# Shaping an antibody against a BrnT family toxin

A proline sits near the end of a strand in this BrnT family toxin from Hyphomicrobiales, just before the chain turns through a pair of glycines. Our binder, an antibody Fv, faces this corner of the protein.

Target sequence: MGQNEKCSWDDGKCSLNIINHGYDFADIEEAFDGRFLITRQDNRRDYGELRYNSLVEFKGRVINITFTPRGGRIHLISVRPASREERTVYHDKVKSR

Starting heavy and light chains: VH: QVQLVQSGAEVKKPGSSVKVSCKASGGTLRNLDISWVRQAPGQGLEWMGWIDGKEGNTNYAQKFQGRVIITADESSNTAYMELNSLKSEDTAVYYCAKMDYDVSAGFGLSVIWYLGIWGQGTMVTVSS VL: DIVLTQTPLSLPVSLGDQASISCRSSQSLLTSAGDNPLHWYLQKPGQSPKLLIYKTSNRYSGVPDRFSGSGSGTDFTLKISRVEAEDLGVYFCSQYKSGSAYTFGAGTKLELK

The predicted pose of the binder on its target:
């Protein structure tokens, strides 16, 4: 299990996320510095826990962060580039803020 | 509703260890995060650490690092707190409590943690 | 660690009185999202603590509306509009800011005169 001040993660999932998407979970706490983000509960499946998706700008790109609150931290499940549809949602919300 | 039921009172000698149990009912321990908090007689509350039920990861208060071991047993739906090298100042009521959270939506992200449901407490007396 | 200082440590009252308890934090609890993770617990004699107020002002399930919380940053207040016998006990404030330990105030004993 990896962790920093704000986040925790499974090390195996972090390694796969670097390989598959190019994002290291250890860097993601920067995105939770008060910048604008859109967060929704992910109800697409019964995960046995509540899961959330956040859309946020990170290093010049909109990303999708999937997490669950766990053990006093934001437990990261996956981090990937936002899809075209997700980028549209994000930028529409930024304009209408 | 989740309920937390703790093991009975214990009397221990200095230098020994105690293991307090916290059985969950009305919910599955795998889906719970559990904190342990103690209270010496006539004193305030002191947080000891927590465990996530999903993966068994722990975090310990610095004061107890090296003396406390918090575990979870999914098959019995029970969390445990073991405190080693007991001293008379470890005489206290030991509580387990369910960690709850609130996720703020909108501008910024905030996950706010608090202790919702508490067990009934376990008195541990350390005396020679 | 964040230190929480409660005042008063003892608060003698008559039933029906308004009561006010202060909790001061050694550093601001205000999050980047504008929340203040300051919580209040009541421990009645012989019982475990029970959550009253979470996130400064939100009443936990089953808590009567005579309890209210307010504050921001470093200064927080719990108020009881009309004290009842069931409200007697010790009140604790607590906080958890991500990446730190849970900490508690020393407690305020609400007791009859």
């Amino acid at each position: 299990m990896g962790q920093n001040e704000k986040c925790s993660w499974d090390d195996g999932k972090c390694s796969l996320n670097i390989i598959n998407h190019g994002y290291d979970f250890a860097d993601i706490e920067e995105a939770f510095d008060g910048r604008f983000l859109i967060t929704r509960q992910d109800n697409r499946r019964d995960y046995g826990e509540l899961r959330y998706n956040s859309l946020v700008e990170f290093k010049g790109r909109v990303i999708n962060i999937t997490f669950t609150p766990r053990g006093g931290r934001i437990h990261l499940i996956s981090v990937r580039p936002a899809s075209r549809e997700e980028r549209t949602v994000y930028h529409d919300k930024v304009k209408s803020r | 509703q989740v309920q937390l039921v703790q093991s009975g009172a214990e009397v221990k000698k200095p230098g020994s260890s105690v293991k307090v149990s916290c059985k969950a009912s009305g919910g599955t321990l795998r889906n719970l995060d559990i904190s342990w908090v103690r209270q010496a007689p006539g004193q305030g509350l002191e947080w000891m650490g927590w465990i996530d039920g999903k993966e068994g990861n722990t975090n310990y208060a610095q004061k107890f690092q090296g003396r406390v071991i918090i575990t979870a047993d999914e098959s019995s739906n029970t969390a445990y707190m073991e405190l080693n090298s007991l001293k008379s100042e470890d005489t206290a009521v030991y509580y387990c409590a369910k960690m709850d959270y609130d996720v703020s939506a909108g501008f910024g992200l905030s996950v706010i943690w608090y202790l919702g449901i508490w067990g009934q407490g376990t008195m541990v007396t350390v005396s020679s | 660690d964040i230190v929480l200082t409660q005042t008063p440590l003892s608060l003698p009252v008559s039933l029906g009185d308004q009561a006010s308890i202060s909790c001061r934090s050694s550093q601001s609890l205000l999050t980047s999202a504008g929340d203040n993770p300051l919580h209040w617990y009541l421990q009645k004699p012989g019982q475990s603590p029970k959550l009253l107020i979470y996130k400064t002002s939100n009443r936990y399930s089953g808590v009567p509306d005579r309890f209210s919380g307010s504050g921001s940053g470093t200064d927080f207040t719990l108020k009881i509009s009309r004290v009842e016998a069931e409200d007697l006990g010790v009140y604790f404030c607590s906080q958890y800011k991500s990446g730190s330990a849970y900490t508690f105030g020393a407690g305020t004993k609400l007791e009859l005169k």

The structures, and whether each change helps or hurts binding, are computed predictions that no measurement has confirmed. Each candidate is compared with the parent sequence, the best design up to that point. Numbering is sequential along each chain, and binder residues are marked heavy or light.

1. Q: What does heavy p.Phe107Pro do in CDR-H3, where the phenylalanine rests against target Phe36 and Arg97?
A: It is predicted to improve binding and joins the parent sequence. The position now makes backbone hydrogen bonds with target Phe36 and Leu37. Proline may hold the loop in a shape that suits this pairing.

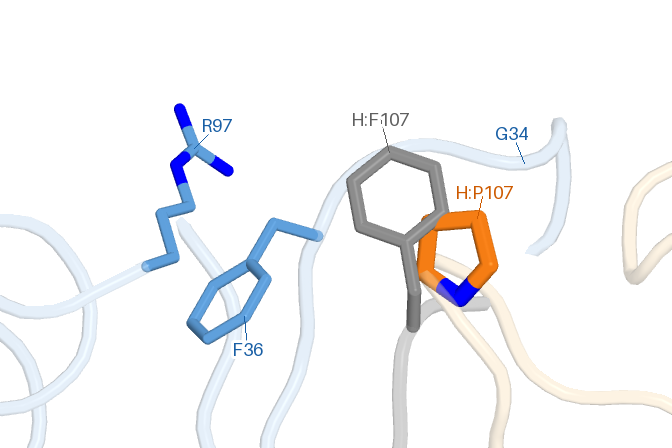
Heavy p.Phe107Pro near target Phe36 and Arg97, with the old side chain gray, the new one orange and target residues blue. Here and below, any dashes link polar atoms that lie close in one sampled model; the description keeps to bonds found in a majority of the models.

2. Q: Light Tyr96, in CDR-L3, packs against target Gly72 and hydrogen-bonds to its backbone. How does p.Tyr96Trp fare?
A: This candidate is predicted to bind more weakly. Tryptophan finds no steady contact, and light Ser98 and Gly99 lose hydrogen bonds to target Gly72 and Glu5, respectively. The larger ring probably fits poorly against the turn.

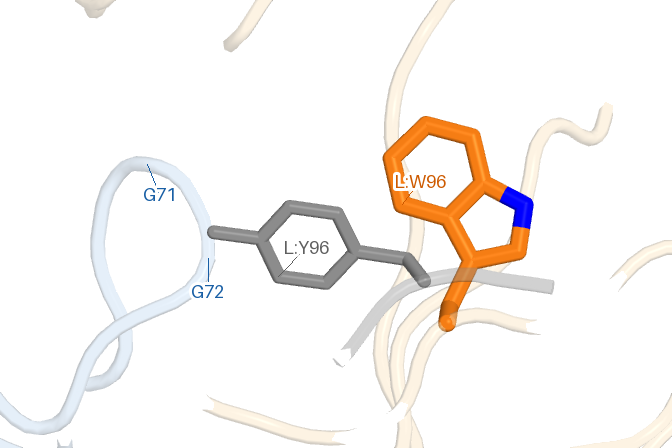
Light p.Tyr96Trp with target Gly71 and Gly72.

3. Q: Heavy Asp52, in CDR-H2, lies against target Arg70. What follows from p.Asp52Glu?
A: The candidate is predicted to bind more tightly and becomes the parent sequence. Glutamate still touches Arg70, while heavy Trp50 gains contact with target Gly72. The extra reach may let the loop settle while keeping an acid near the arginine.

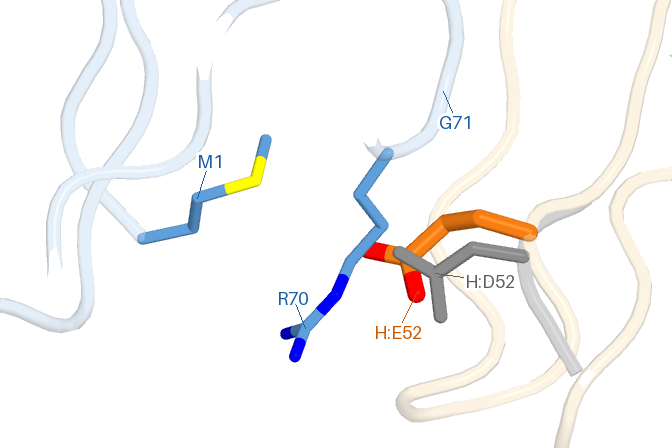
Heavy p.Asp52Glu with target Met1, Arg70 and Gly71.

4. Q: What about light p.Ser98Arg, at a CDR-L3 serine that hydrogen-bonds to the backbones of target Glu5 and Gly72?
A: It is predicted to impair binding severely. Arginine only grazes Glu5, and Gly72 loses its hydrogen bond with light Tyr96 and its contact with heavy Trp50. A short hydroxyl side chain seems to matter more here than a complementary charge.

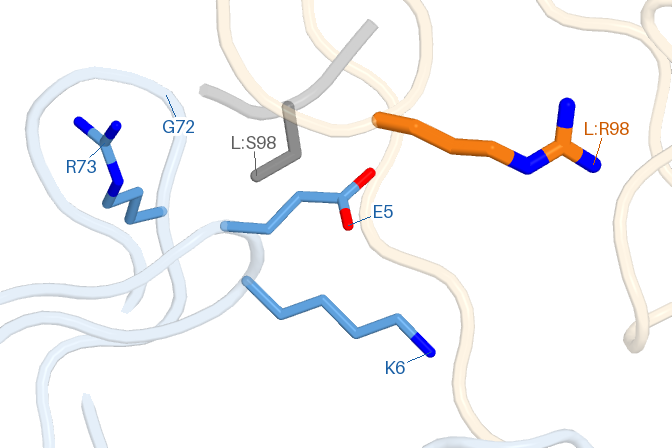
Light p.Ser98Arg with target Glu5, Lys6, Gly72 and Arg73.

5. Q: Heavy Trp113, in CDR-H3, covers target Pro69, Arg70 and Gly72, while light Thr56 (CDR-L2) and Tyr102 (CDR-L3) make no steady contact. What comes of heavy p.Trp113Phe/light p.Thr56Ala/light p.Tyr102Trp?
A: Together they are predicted to improve binding, and all three carry forward. Phenylalanine covers target Pro69, Gly72 and Arg73, and heavy Glu52 gains contact with target Gly71. The smaller ring may nest better, but the light changes could contribute without touching the target.

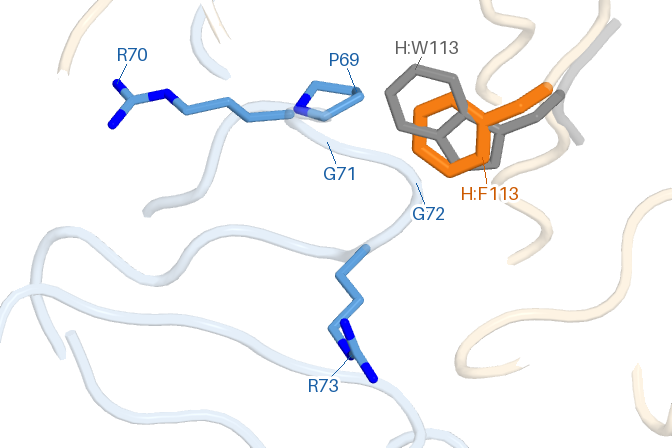
Heavy p.Trp113Phe with target Pro69 through Arg73.

6. Q: Heavy Val111, in CDR-H3, sits against target Pro69 and Ile74. How does p.Val111Pro compare?
A: It is predicted to bind far more weakly. Proline keeps both contacts, though heavy Leu109 loses target Thr39. That hardly explains so large a drop, and backbone strain may be responsible.

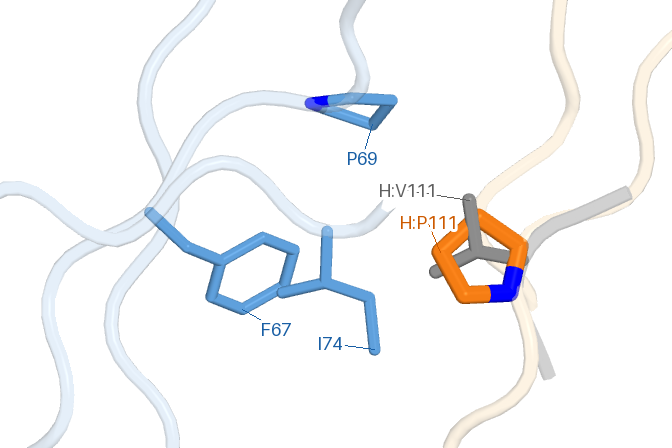
Heavy p.Val111Pro with target Phe67, Pro69 and Ile74.

7. Q: Heavy Asn31 (CDR-H1) hydrogen-bonds to the backbone of target Gly48, heavy Asn57 (CDR-H2) touches target Met1, and heavy Phe113 covers the turn. What does heavy p.Asn31Tyr/p.Asn57Leu/p.Phe113Tyr do?
A: The set is predicted to impair binding. Heavy Tyr113 adds hydrogen bonds to the backbones of target Arg70 and Arg73, but the bond to Gly48 disappears and heavy Lys54 nears the like-charged Arg70. The losses may outweigh the gains, though no single change can be blamed.

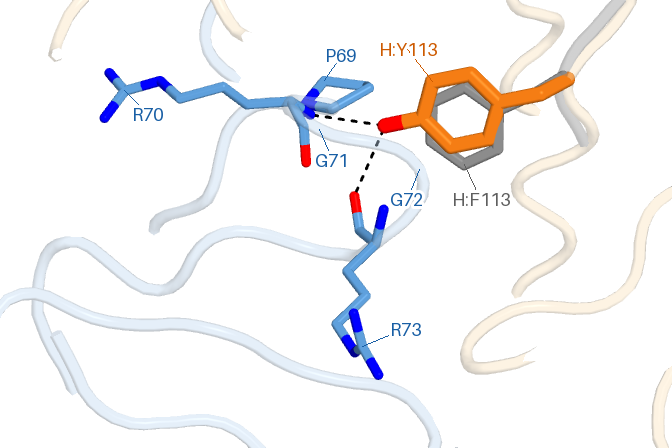
Heavy p.Phe113Tyr with target Pro69 through Arg73.

8. Q: Light Ser98 links the backbones of target Glu5 and Gly72. What happens with p.Ser98Asp?
A: The candidate is predicted to bind more weakly. Aspartate puts a negative charge beside Glu5, and neighboring contacts with target Gly71 and Gly72 fall away. Repulsion may contribute, but arginine also did poorly, suggesting that the missing hydroxyl is the shared problem.

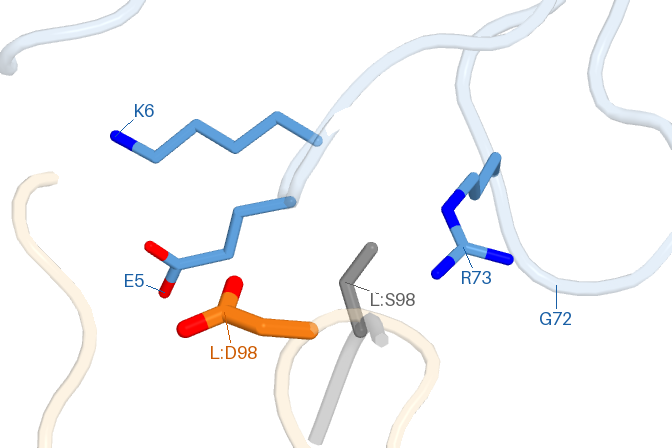
Light p.Ser98Asp with target Glu5, Lys6, Gly72 and Arg73.

9. Q: How does heavy p.Phe113Glu fare, replacing the ring that lies across target Pro69, Gly72 and Arg73?
A: It is predicted to impair binding sharply. Glutamate only brushes Gly72, and heavy Tyr101 leaves target Tyr52. Despite the arginines nearby, this spot appears to need a broad nonpolar face.

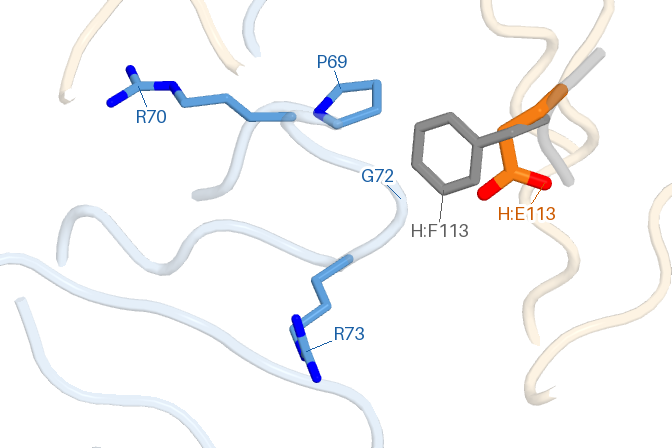
Heavy p.Phe113Glu with target Pro69, Arg70, Gly72 and Arg73.

10. Q: And light p.Tyr96Glu, at the tyrosine that packs and hydrogen-bonds against target Gly72?
A: This one is predicted to bind much more weakly. Glutamate makes no lasting contact, and light Ser98 loses its bond to target Glu5. Since tryptophan also lost contact, tyrosine's particular pairing of ring and hydroxyl probably matters.

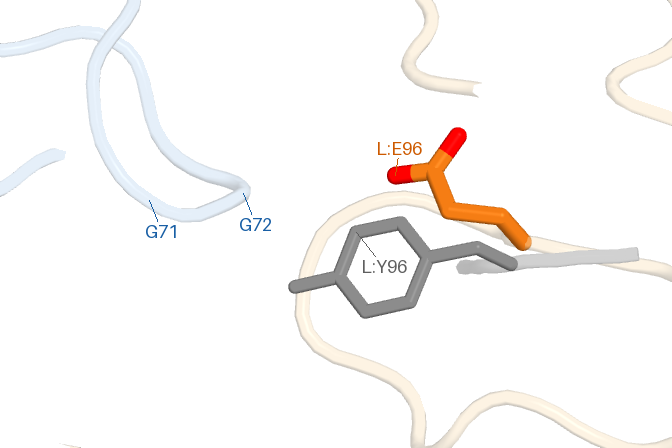
Light p.Tyr96Glu with target Gly71 and Gly72.

11. Q: Heavy Val103, in CDR-H3, leans on target Tyr52. What is the effect of p.Val103Gln?
A: The change is predicted to impair binding. Glutamine still touches Tyr52, and heavy Tyr101 gains a hydrogen bond to it, but heavy Leu109 loses target Thr39. A polar amide may be ill suited to this largely nonpolar patch.

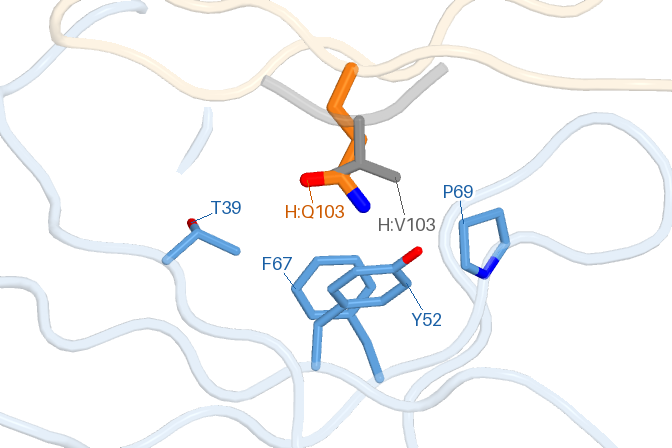
Heavy p.Val103Gln with target Thr39, Tyr52, Phe67 and Pro69.

12. Q: What about heavy p.Val103Ile, at the same contact with target Tyr52?
A: Predicted binding is essentially unchanged, so valine stays. Isoleucine also reaches target Phe67, and heavy Tyr101 again hydrogen-bonds to Tyr52. The patch seems to accept either branched hydrocarbon without rewarding the extra contact.

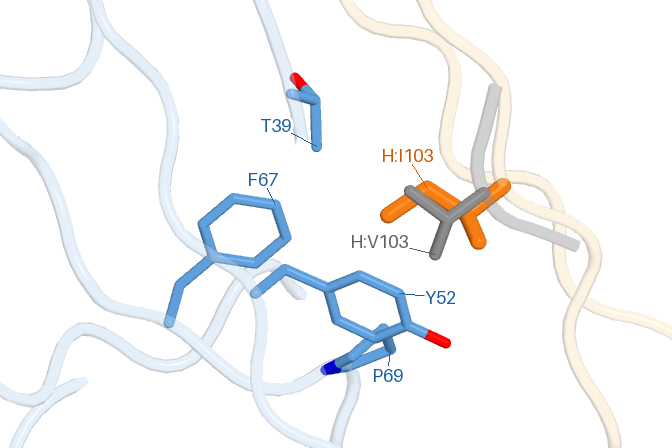
Heavy p.Val103Ile with target Thr39, Tyr52, Phe67 and Pro69.

13. Q: Heavy Tyr101 (CDR-H3) spans target Tyr52 and Pro69, heavy Phe113 covers the turn, and light Ser32 (CDR-L1) touches target Asp33. What follows from heavy p.Tyr101Pro/heavy p.Phe113Leu/light p.Ser32Gly?
A: The candidate is predicted to bind far more weakly. Proline keeps only target Pro69, leucine keeps only target Gly72, and glycine has no steady partner. Removing both aromatic rings is a plausible cause, though the changes cannot be separated.

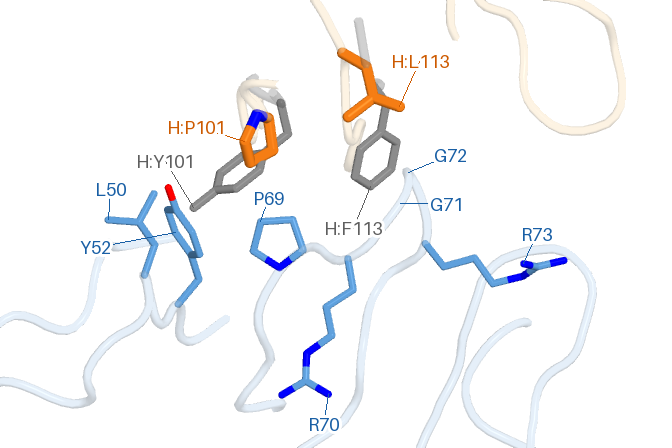
Heavy p.Tyr101Pro/p.Phe113Leu with target Tyr52 and Pro69 through Arg73.

14. Q: What does heavy p.Phe113Gln/light p.Ser32Gln/light p.Ser98Glu do, replacing the ring over target Pro69, the contact with target Asp33 and the bonds to target Glu5 and Gly72?
A: It is predicted to impair binding greatly. The antibody shifts position. Heavy Gln113 hydrogen-bonds to the backbone of target Gly71, while light Gln32 and Glu98 only skim the target. Losing both the ring and the serine's bonds probably loosens the hold on the turn.

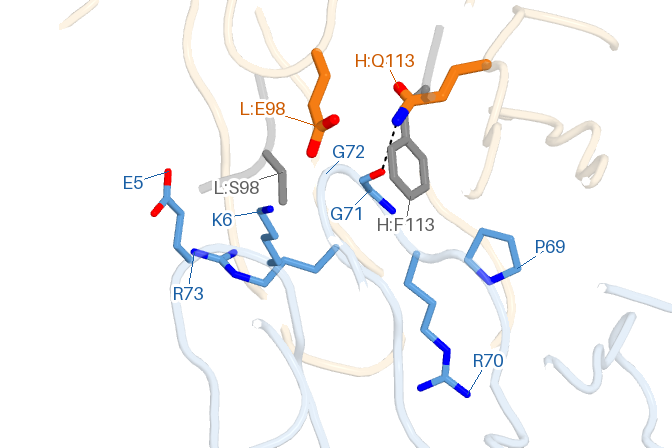
Heavy p.Phe113Gln/light p.Ser98Glu with target Glu5 and Pro69 through Arg73.

15. Q: Heavy Glu52 touches target Arg70 and Gly71, heavy Tyr101 touches target Tyr52 and Pro69, and heavy Val103 shares Tyr52. How does heavy p.Glu52Asp/p.Tyr101Ser/p.Val103Ile compare?
A: It is predicted to bind more weakly. Aspartate loses Gly71 and serine loses Tyr52, while isoleucine adds Pro69. Isoleucine alone was neutral, so the shorter acid, the missing ring or both are the likelier causes.

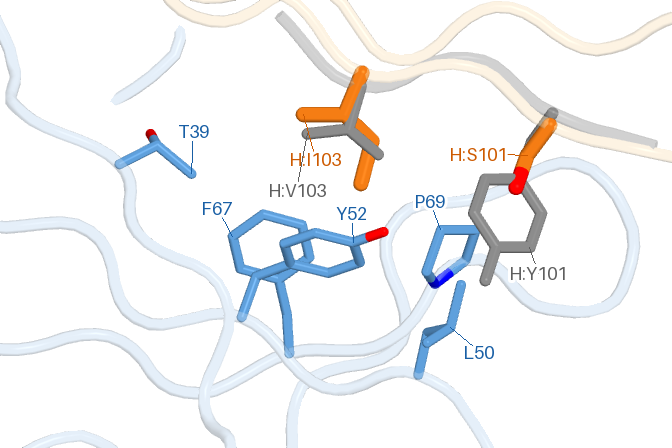
Heavy p.Tyr101Ser/p.Val103Ile with target Tyr52, Phe67 and Pro69.

16. Q: Light Ser32 rests against target Asp33. What comes of p.Ser32Thr?
A: The candidate is predicted to bind about as well as the parent sequence, which is retained. Threonine keeps the contact and adds a hydrogen bond to the backbone of target Phe32. That bond may do little more than replace one with water.

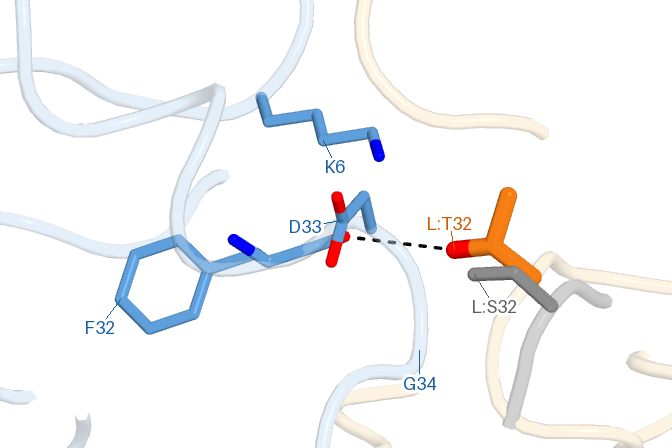
Light p.Ser32Thr with target Phe32, Asp33 and Gly34.

17. Q: In CDR-H3, heavy Leu109 nestles among target Phe32, Leu37, Thr39 and Phe67, while heavy Tyr101 and Val103 meet target Tyr52. What happens with heavy p.Tyr101Glu/p.Val103Lys/p.Leu109Glu?
A: The combination is predicted to impair binding severely. No reliable placement of the antibody emerges, so its contacts are unknown. Burying charges against this nonpolar surface would probably be costly.

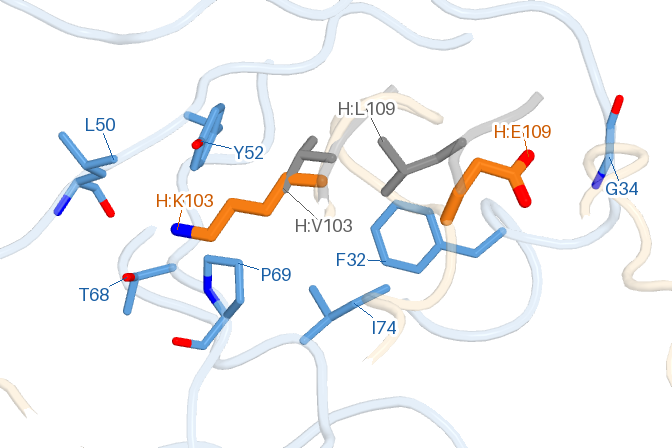
Heavy p.Val103Lys/p.Leu109Glu laid onto the parent's pose, with target Phe32, Tyr52, Pro69 and Ile74.

18. Q: Heavy Asn57 touches target Met1, heavy Tyr101 spans target Tyr52 and Pro69, and light Ser98 bonds to target Glu5 and Gly72. How does heavy p.Asn57Ile/heavy p.Tyr101Leu/light p.Ser98Gly fare?
A: It is predicted to bind much more weakly. The modelled complex is too uncertain to read contacts from. Giving up both the tyrosine ring and the serine hydroxyl may be responsible.

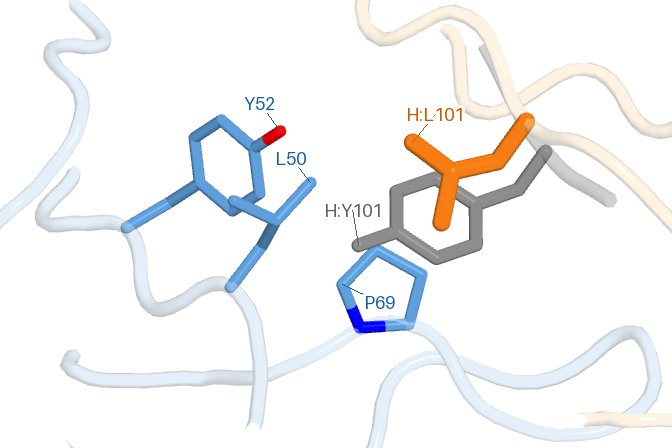
Heavy p.Tyr101Leu with target Leu50, Tyr52 and Pro69.

The best design overall is candidate 5, which carries heavy p.Asp52Glu/p.Phe107Pro/p.Trp113Phe and light p.Thr56Ala/p.Tyr102Trp. It is predicted to bind far more tightly than the starting antibody, with a confidently modelled interface.

Final heavy and light chains: VH: QVQLVQSGAEVKKPGSSVKVSCKASGGTLRNLDISWVRQAPGQGLEWMGWIEGKEGNTNYAQKFQGRVIITADESSNTAYMELNSLKSEDTAVYYCAKMDYDVSAGPGLSVIFYLGIWGQGTMVTVSS VL: DIVLTQTPLSLPVSLGDQASISCRSSQSLLTSAGDNPLHWYLQKPGQSPKLLIYKASNRYSGVPDRFSGSGSGTDFTLKISRVEAEDLGVYFCSQYKSGSAWTFGAGTKLELK

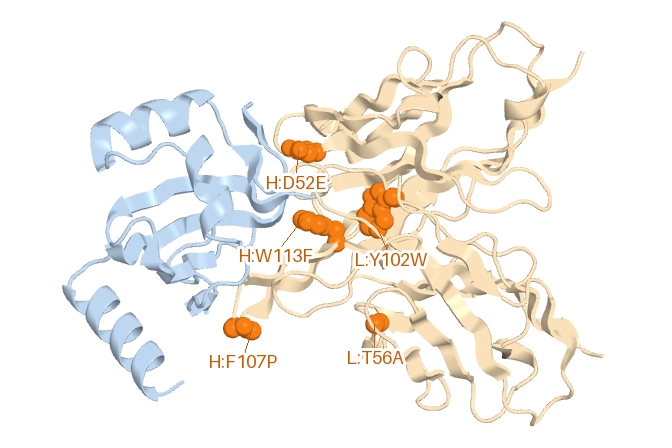
The final complex, with the target pale blue, the binder pale orange and side chains that differ from the start as orange spheres.

What does this target want? Around its Pro69 to Arg73 turn, the predictions favor an aromatic ring at heavy 113, glutamate at heavy 52, and tyrosine at light 96 and serine at light 98 to hydrogen-bond with exposed backbone. Beside target Leu37, they favor proline at heavy 107.

On the neighboring strands, they favor nonpolar packing: valine or isoleucine at heavy 103 and valine at heavy 111. Heavy Tyr101 and Leu109 also look worth keeping, although they were changed only in combinations.

The predictions argue against proline at heavy 111, tryptophan or glutamate at light 96, either charge at light 98, and polar or charged replacements on the nonpolar patch. They also caution against trusting an added hydrogen bond, which here often comes with no predicted gain in binding.